The starting design is a nanobody that sets all three CDRs against a largely loop-built, acidic surface of its target, a predicted HicB-family nuclease of the RNase H fold from Alphaproteobacteria.

Target: MVTAYYPAIVERAGAGYSVFFPDLPGCTSAGATLQEAARAAEAALNGHLISIVEAGEALPDPSEMDDLERDPEIDEVARILVRGEYPGRSVDINVTTEE

Starting design: QVQLVESGGGLVQAEGSLRLSCLVSGDISKNPILGWYRQAPGKQREFVARIYAGGYTGYADSVRGRFTISKDNSKKTLYLQMGSLQPEDTAVYYCRLVSGGEYWGQGTQVTVSS

Backbone model:
């Protein structure tokens, strides 16, 4: 198993929270509490990364959290680094640590 | 200097389609946020869609499922594909960039006739 960390943005969504990954289109989660939303984000990330690897696609490079712009029109309550795990495949892995 | 130039606006019949373009030039931060806004006469400018550098997108409820935001980094161009257009989509459409600050284009007129 290979580990990667992706930044996620937590925003207020009605009575709860939603989480999205700026680097991963379609990878989102939600929860009634911040802890629930964060826990769901970990599961969503793991599933999303596994799907990319199993499809034989290259993983997007994670953005550095300090490099992400803040859009004041988003009701952002937190930024978190979320740990993802996926099966390693040396032929299909194209990891860039600098962006 | 950062510049944003919109194009692709025009007159289209209801239920029609149109694609807007926004050419981005100048010194841009590493992970910019790009978006489209619109303003109808006598109304406040409203959010339409945004896209992050890594590809995540967000849409206003009024356009979700009908409009698609995308970008081509090699051409430094932001797109808005608009489908199922209705007269209430009539507005001036503006390109927006968040890159160490907020920047706006001059706008392009979209008119949807019934």
């Amino acid at each position: 198993m290979v580990t990667a960390y992706y930044p996620a943005i937590v925003e207020r969504a009605g009575a709860g929270y939603s989480v999205f990954f700026p680097d991963l289109p379609g990878c989102t989660s939600a929860g009634a509490t911040l802890q629930e939303a964060a826990r769901a984000a970990e599961a969503a990330l793991n599933g999303h990364l596994i799907s990319i690897v199993e499809a034989g696609e290259a993983l997007p490079d994670p953005s550095e959290m300090d490099d992400l712009e803040r859009d004041p029109e988003i009701d952002e309550v937190a930024r978190i680094l979320v740990r993802g795990e996926y099966p390693g495949r040396s032929v299909d892995i194209n990891v860039t640590t600098e962006e | 200097q950062v510049q944003l130039v919109e194009s692709g606006g025009g007159l289209v019949q209801a239920e029609g389609s149109l694609r807007l373009s926004c050419l981005v030039s100048g010194d841009i931060s590493k992970n910019p946020i790009l978006g489209w806004y619109r303003q109808a006469p006598g109304k406040q400018r409203e959010f339409v869609a945004r896209i992050y550098a890594g590809g995540y997108t967000g849409y206003a409820d009024s356009v979700r499922g009908r409009f698609t935001i995308s970008k081509d980094n090699s051409k430094k161009t932001l797109y808005l594909q608009m489908g199922s257009l209705q007269p209430e989509d009539t507005a001036v459409y503006y390109c927006r960039l968040v890159s160490g600050g907020e920047y706006w284009g001059q706008g392009t007129q979209v008119t949807v006739s019934s």

All structures are computed, and each outcome comes from comparing predicted interfaces rather than from measurement. Numbering is sequential along each chain, not by an antibody scheme.

The binder's S29 and G100 backbone hydrogen-bond to target E69, which binder I33 and V98 lie against. Binder R50 and R96 form salt bridges with target D71, while binder Y37 and N31 hydrogen-bond to target E73 and S63, respectively. Binder Y52 and Y56 cover target F20 and P22.

## Trial 1

Problem: What follows from V to I at position 98, in CDR3?

Solution: The design ranks higher and becomes the best design so far. Valine rests on target E69, whereas isoleucine also reaches D71. The extra carbon probably improves the fit, although binder Y52 loses target I74.

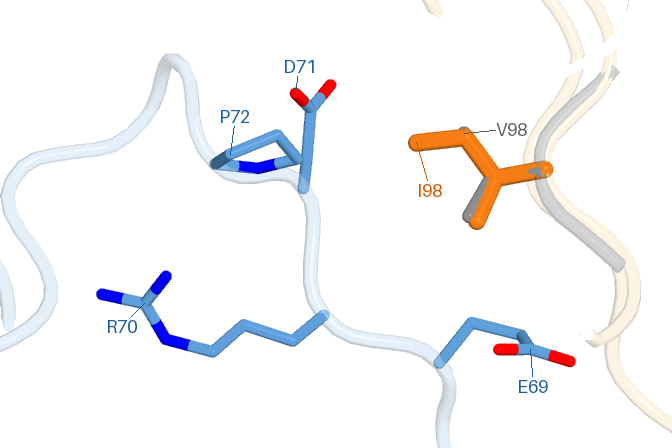
V to I at position 98, with the old side chain gray, the new orange, and target E69, R70, D71 and P72 blue. Each close-up shows one of several predicted models, with close polar atoms joined by dashes; the text follows the consensus of the predictions, so the two can differ.

## Trial 2

Problem: How do S to P at position 29 and P to A at position 32, both in CDR1, fare?

Solution: The predicted effect is negative. Proline cannot donate serine's hydrogen bond to target E69, and alanine loses P32's marginal contact there. Binder N31 trades its bond to target S63 for bonds to E69 and the D67 backbone.

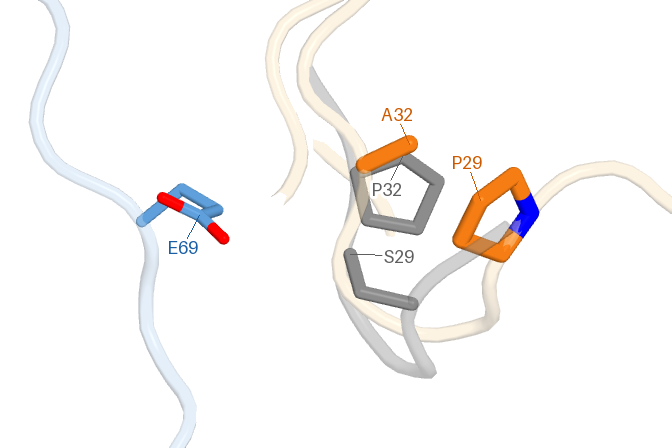
The substitutions at positions 29 and 32, with target E69.

## Trial 3

Problem: What does R to H at position 50, in CDR2, do?

Solution: The modelled interaction gets weaker. The salt bridge to target D71 becomes a hydrogen bond, and binder Y56 loses its backbone bond to target P22. Mostly neutral histidine probably complements this acidic patch less well.

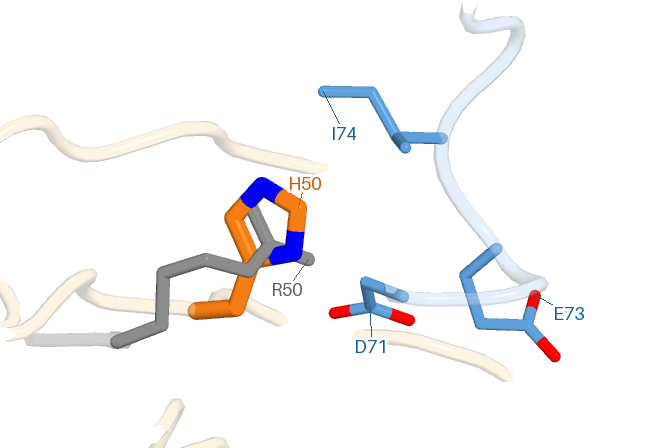
R to H at position 50, with target D71, E73 and I74.

## Trial 4

Problem: What about N to R at position 31, in CDR1, with I to R at position 98?

Solution: The variant ranks far lower. N31's bond to target S63 and I98's fit against target E69 and D71 may not tolerate long, charged replacements, but no reliable pose emerges to show it.

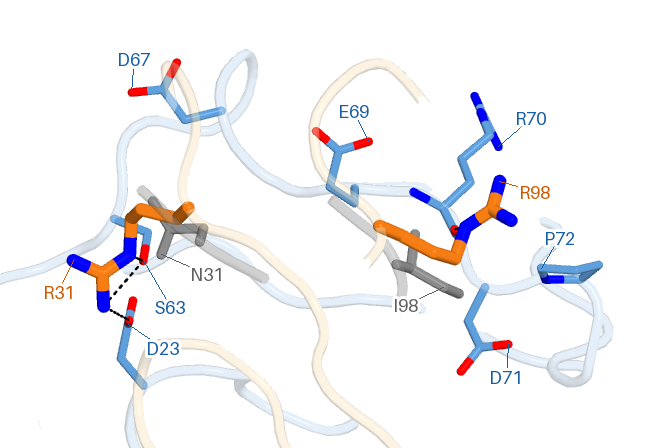
Arginine substitutions at positions 31 and 98, with target residues including S63, D67, E69 and D71.

## Trial 5

Problem: How does P to A at position 32 combine with I to S at position 98?

Solution: The pair is far inferior by the score, and its placement is uncertain. Small, polar serine may give up isoleucine's packing against target E69 and D71, though the alanine could contribute too.

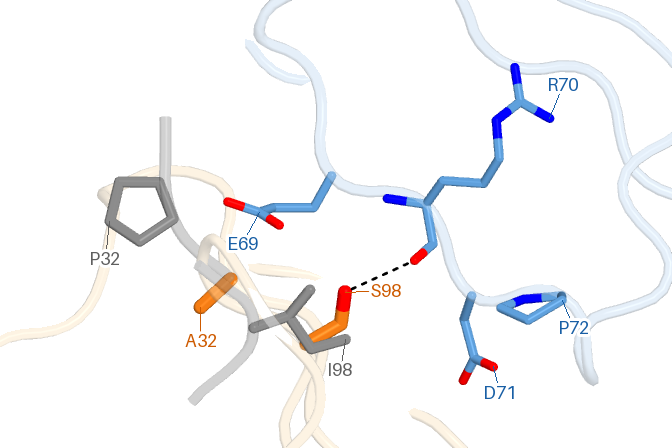
The substitutions at positions 98 and 32, with target E69 through P72.

## Trial 6

Problem: What results from R to H at position 50 plus, in CDR3, R to N at position 96 and G to A at position 100?

Solution: The predicted effect is strongly negative, with no dependable pose. Both arginines that paired with target D71 are gone, plausibly leaving too little positive charge. Alanine's effect on the backbone bond to target E69 is unknown here.

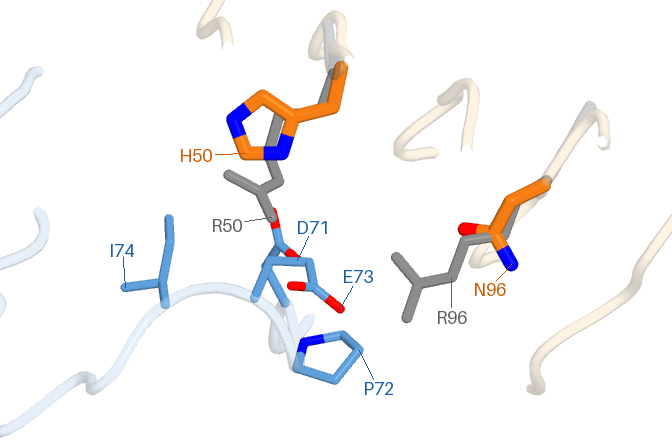
The substitutions at positions 50 and 96, with target D71 through I74.

## Trial 7

Problem: What does S to P at position 29 do alone?

Solution: It ranks lower. The hydrogen bond to target E69 disappears, and binder N31 leaves target L68. This suggests that serine's hydroxyl, or its more adaptable backbone, helps seat CDR1.

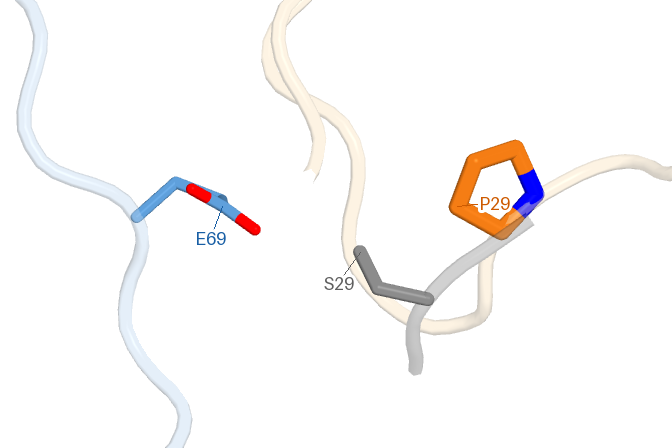
S to P at position 29, with target E69.

## Trial 8

Problem: How do R to H at position 50, Y to V at position 56 in CDR2, and G to A at position 100 fare together?

Solution: The modelled interaction weakens. H50 again replaces the salt bridge to target D71 with a hydrogen bond. V56 meets target F20, P22 and P25 but lacks tyrosine's backbone bond to P22, while A100 preserves the bond to target E69. The lost charge is a likely contributor, given trial 3.

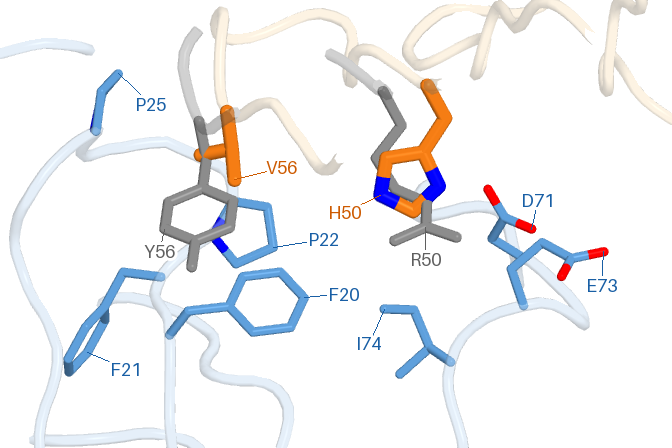
The substitutions at positions 56 and 50, with target residues including F20, P22, P25 and D71.

## Trial 9

Problem: What does I to R at position 98 do by itself?

Solution: The design is far inferior by the score and cannot be placed reliably. Although isoleucine's target neighbours, E69 and D71, are acidic, this spot seems to need compact nonpolar packing more than an opposite charge.

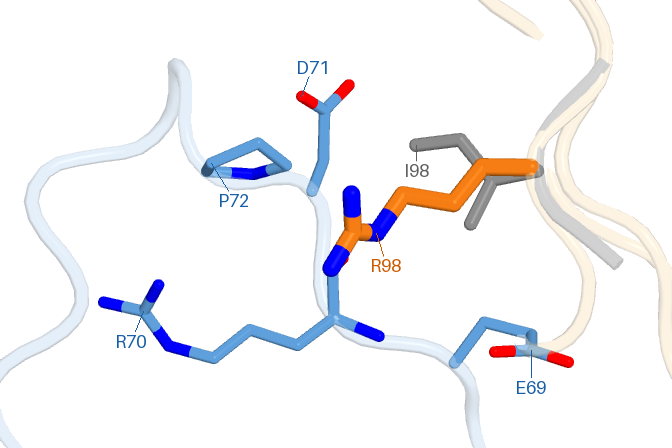
I to R at position 98, overlaid on the earlier pose, with target E69 through P72.

## Trial 10

Problem: What comes of N to K at position 31 with G to R at position 54, in CDR2?

Solution: The modelled interaction gets much weaker. R54 gains a salt bridge to target D23, which glycine only grazed. However, K31 loses asparagine's bond to target S63 and its packing against D67 and L68, and binder Y52 and Y56 also shed contacts. These losses may outweigh the new bridge.

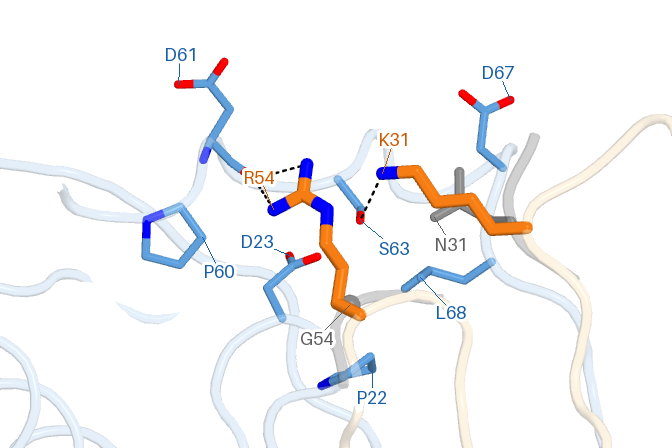
The substitutions at positions 31 and 54, with target residues including D23, D61, S63 and D67.

## Trial 11

Problem: What follows from L to M at position 34 in CDR1, with R to H at position 50 and G to R at position 58 in CDR2?

Solution: The predicted effect is positive, and all three carry forward. Where glycine had no steady contact, R58 forms a salt bridge with target E11 and leans on I74. Binder H50 and Y52 hydrogen-bond to target D71, while position 34 has no lasting contact before or after. R58 may offset the charge lost at position 50, but its share is not isolated.

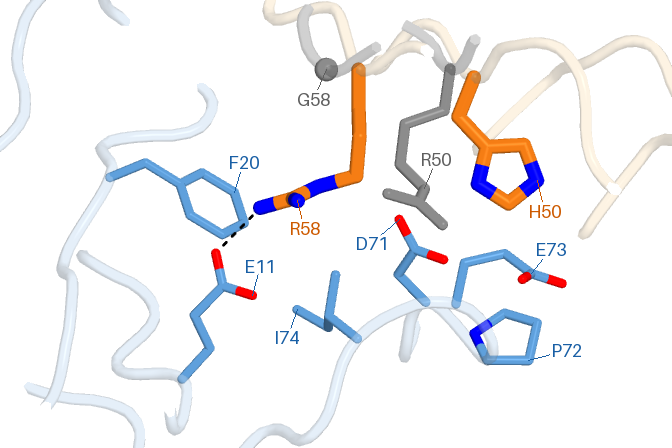
The substitutions at positions 50 and 58, with target residues including E11, D71, E73 and I74.

## Trial 12

Problem: What about N to Y at position 31, G to S at position 54 and, in CDR3, S to N at position 99?

Solution: This ranks far below the best design so far, with no trustworthy pose. G54 and S99 only brushed the target, so suspicion falls on bulky tyrosine disrupting the bond to target S63.

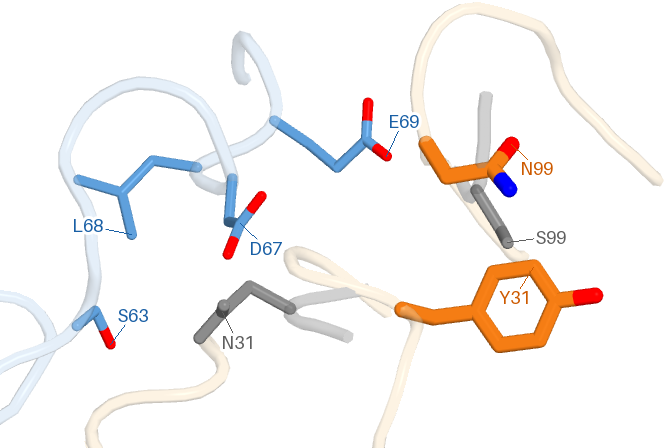
The substitutions at positions 31 and 99, overlaid on the earlier pose, with target S63, D67, L68 and E69.

## Trial 13

Problem: How does I to T at position 33, in CDR1, fare?

Solution: The predicted effect is strongly negative, and the pose becomes uncertain. Isoleucine lies against target E69 and D71, and smaller, more polar threonine probably cannot supply that packing.

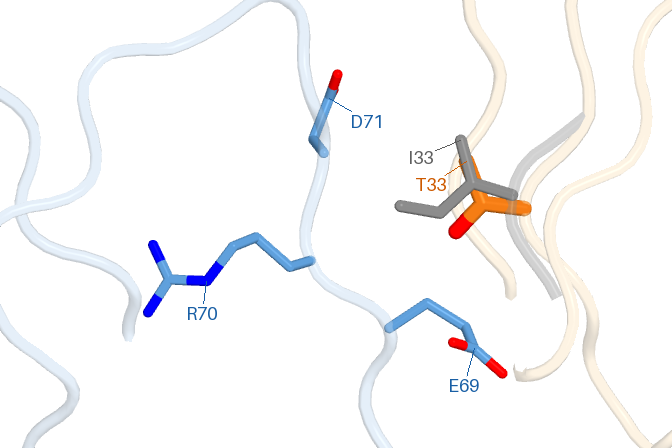
I to T at position 33, overlaid on the earlier pose, with target E69, R70 and D71.

## Trial 14

Problem: What results from R to Y at position 58, I to L at position 98 and S to L at position 99?

Solution: The variant is inferior by the score. Y58 touches target E73 and I74 but forfeits the E11 salt bridge. I98 now rests on target E69 and P72, of which leucine keeps only P72. Binder S29 loses its bond to target E69, and position 99 stays peripheral. Any of these losses could matter.

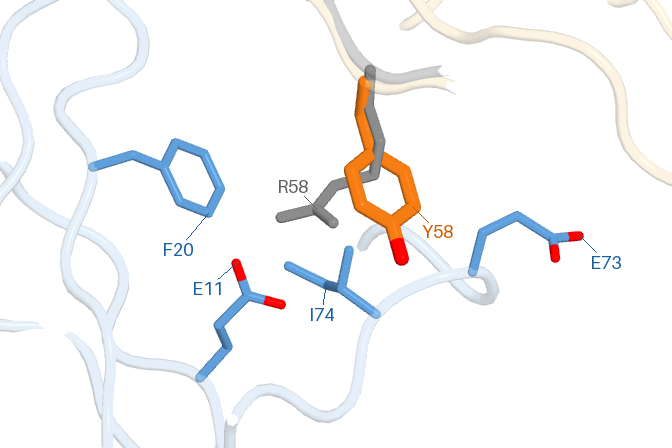
R to Y at position 58, with target E11, F20, E73 and I74.

## Trial 15

Problem: What happens with N to D at position 31, Y to V at position 56 and R to G at position 58?

Solution: The design ranks far lower, and its placement is unresolved. Glycine cannot bridge to target E11, and aspartate near target D67 may be repelled. Valine's effect at target F20 cannot be separated out.

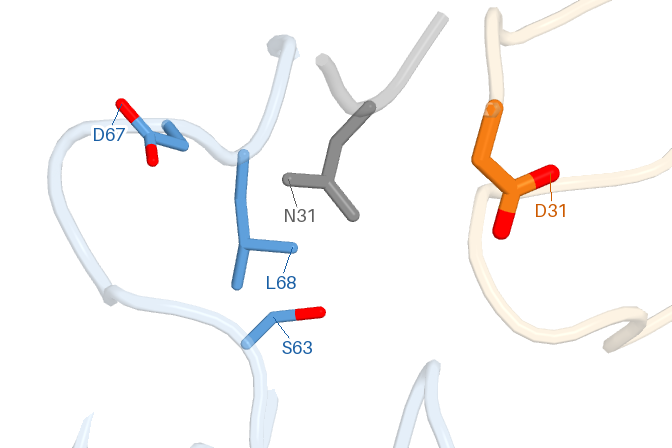
N to D at position 31, overlaid on the earlier pose, with target S63, D67 and L68.

## Trial 16

Problem: How does Y to V at position 56 combine with R to N at position 96?

Solution: The modelled interaction gets stronger, and both substitutions are kept. Y56 by now rests only on target F20, whereas valine also meets P22 and P25. N96 gives up arginine's salt bridge, which has shifted to target E73, while binder H50 gains packing against target D71. A better nonpolar fit may explain the gain, though neither substitution is tested alone.

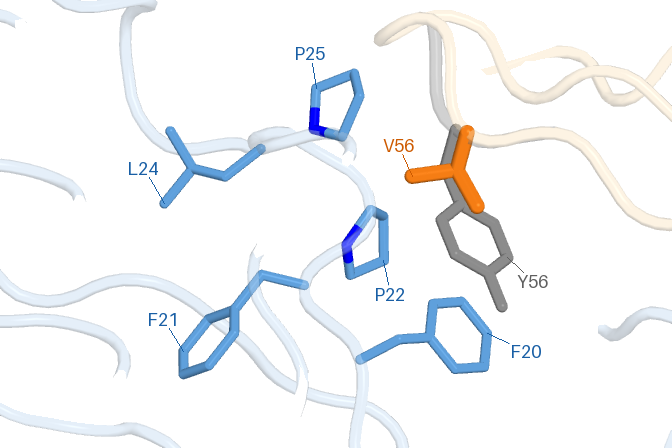
Y to V at position 56, with target F20, F21, P22, L24 and P25.

## What the target wants

The overall best design comes from trial 16 and ranks far above the start, with a confidently predicted interface. It carries M34, H50, V56, R58, N96 and I98.

Final design: QVQLVESGGGLVQAEGSLRLSCLVSGDISKNPIMGWYRQAPGKQREFVAHIYAGGVTRYADSVRGRFTISKDNSKKTLYLQMGSLQPEDTAVYYCNLISGGEYWGQGTQVTVSS

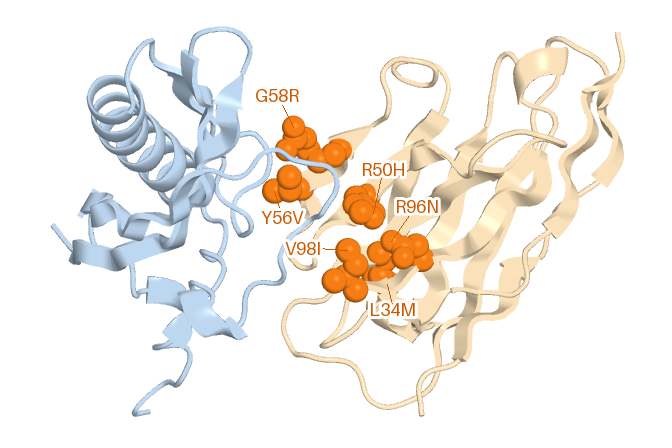
The whole final complex, with the target pale blue, the binder pale orange and side chains that differ from the start as orange spheres.

The predictions favor isoleucine at binder positions 33 and 98, against the target loop from E69 to P72. Hydrogen bonds surround that packing: binder S29 and the G100 backbone to target E69, binder N31 to target S63, binder H50 and Y52 to target D71, and binder Y37 to target E73. On evidence from combined substitutions, they also favor arginine at position 58 facing target E11, and valine at position 56 on target F20, P22 and P25.

They disfavor proline at position 29, threonine at 33, arginine at 98, and histidine at 50 introduced alone. Every variant replacing binder N31 ranks far lower, though always with other substitutions present. Even on this acidic surface, the predictions favor positive charge only where it reaches a partner without displacing close packing.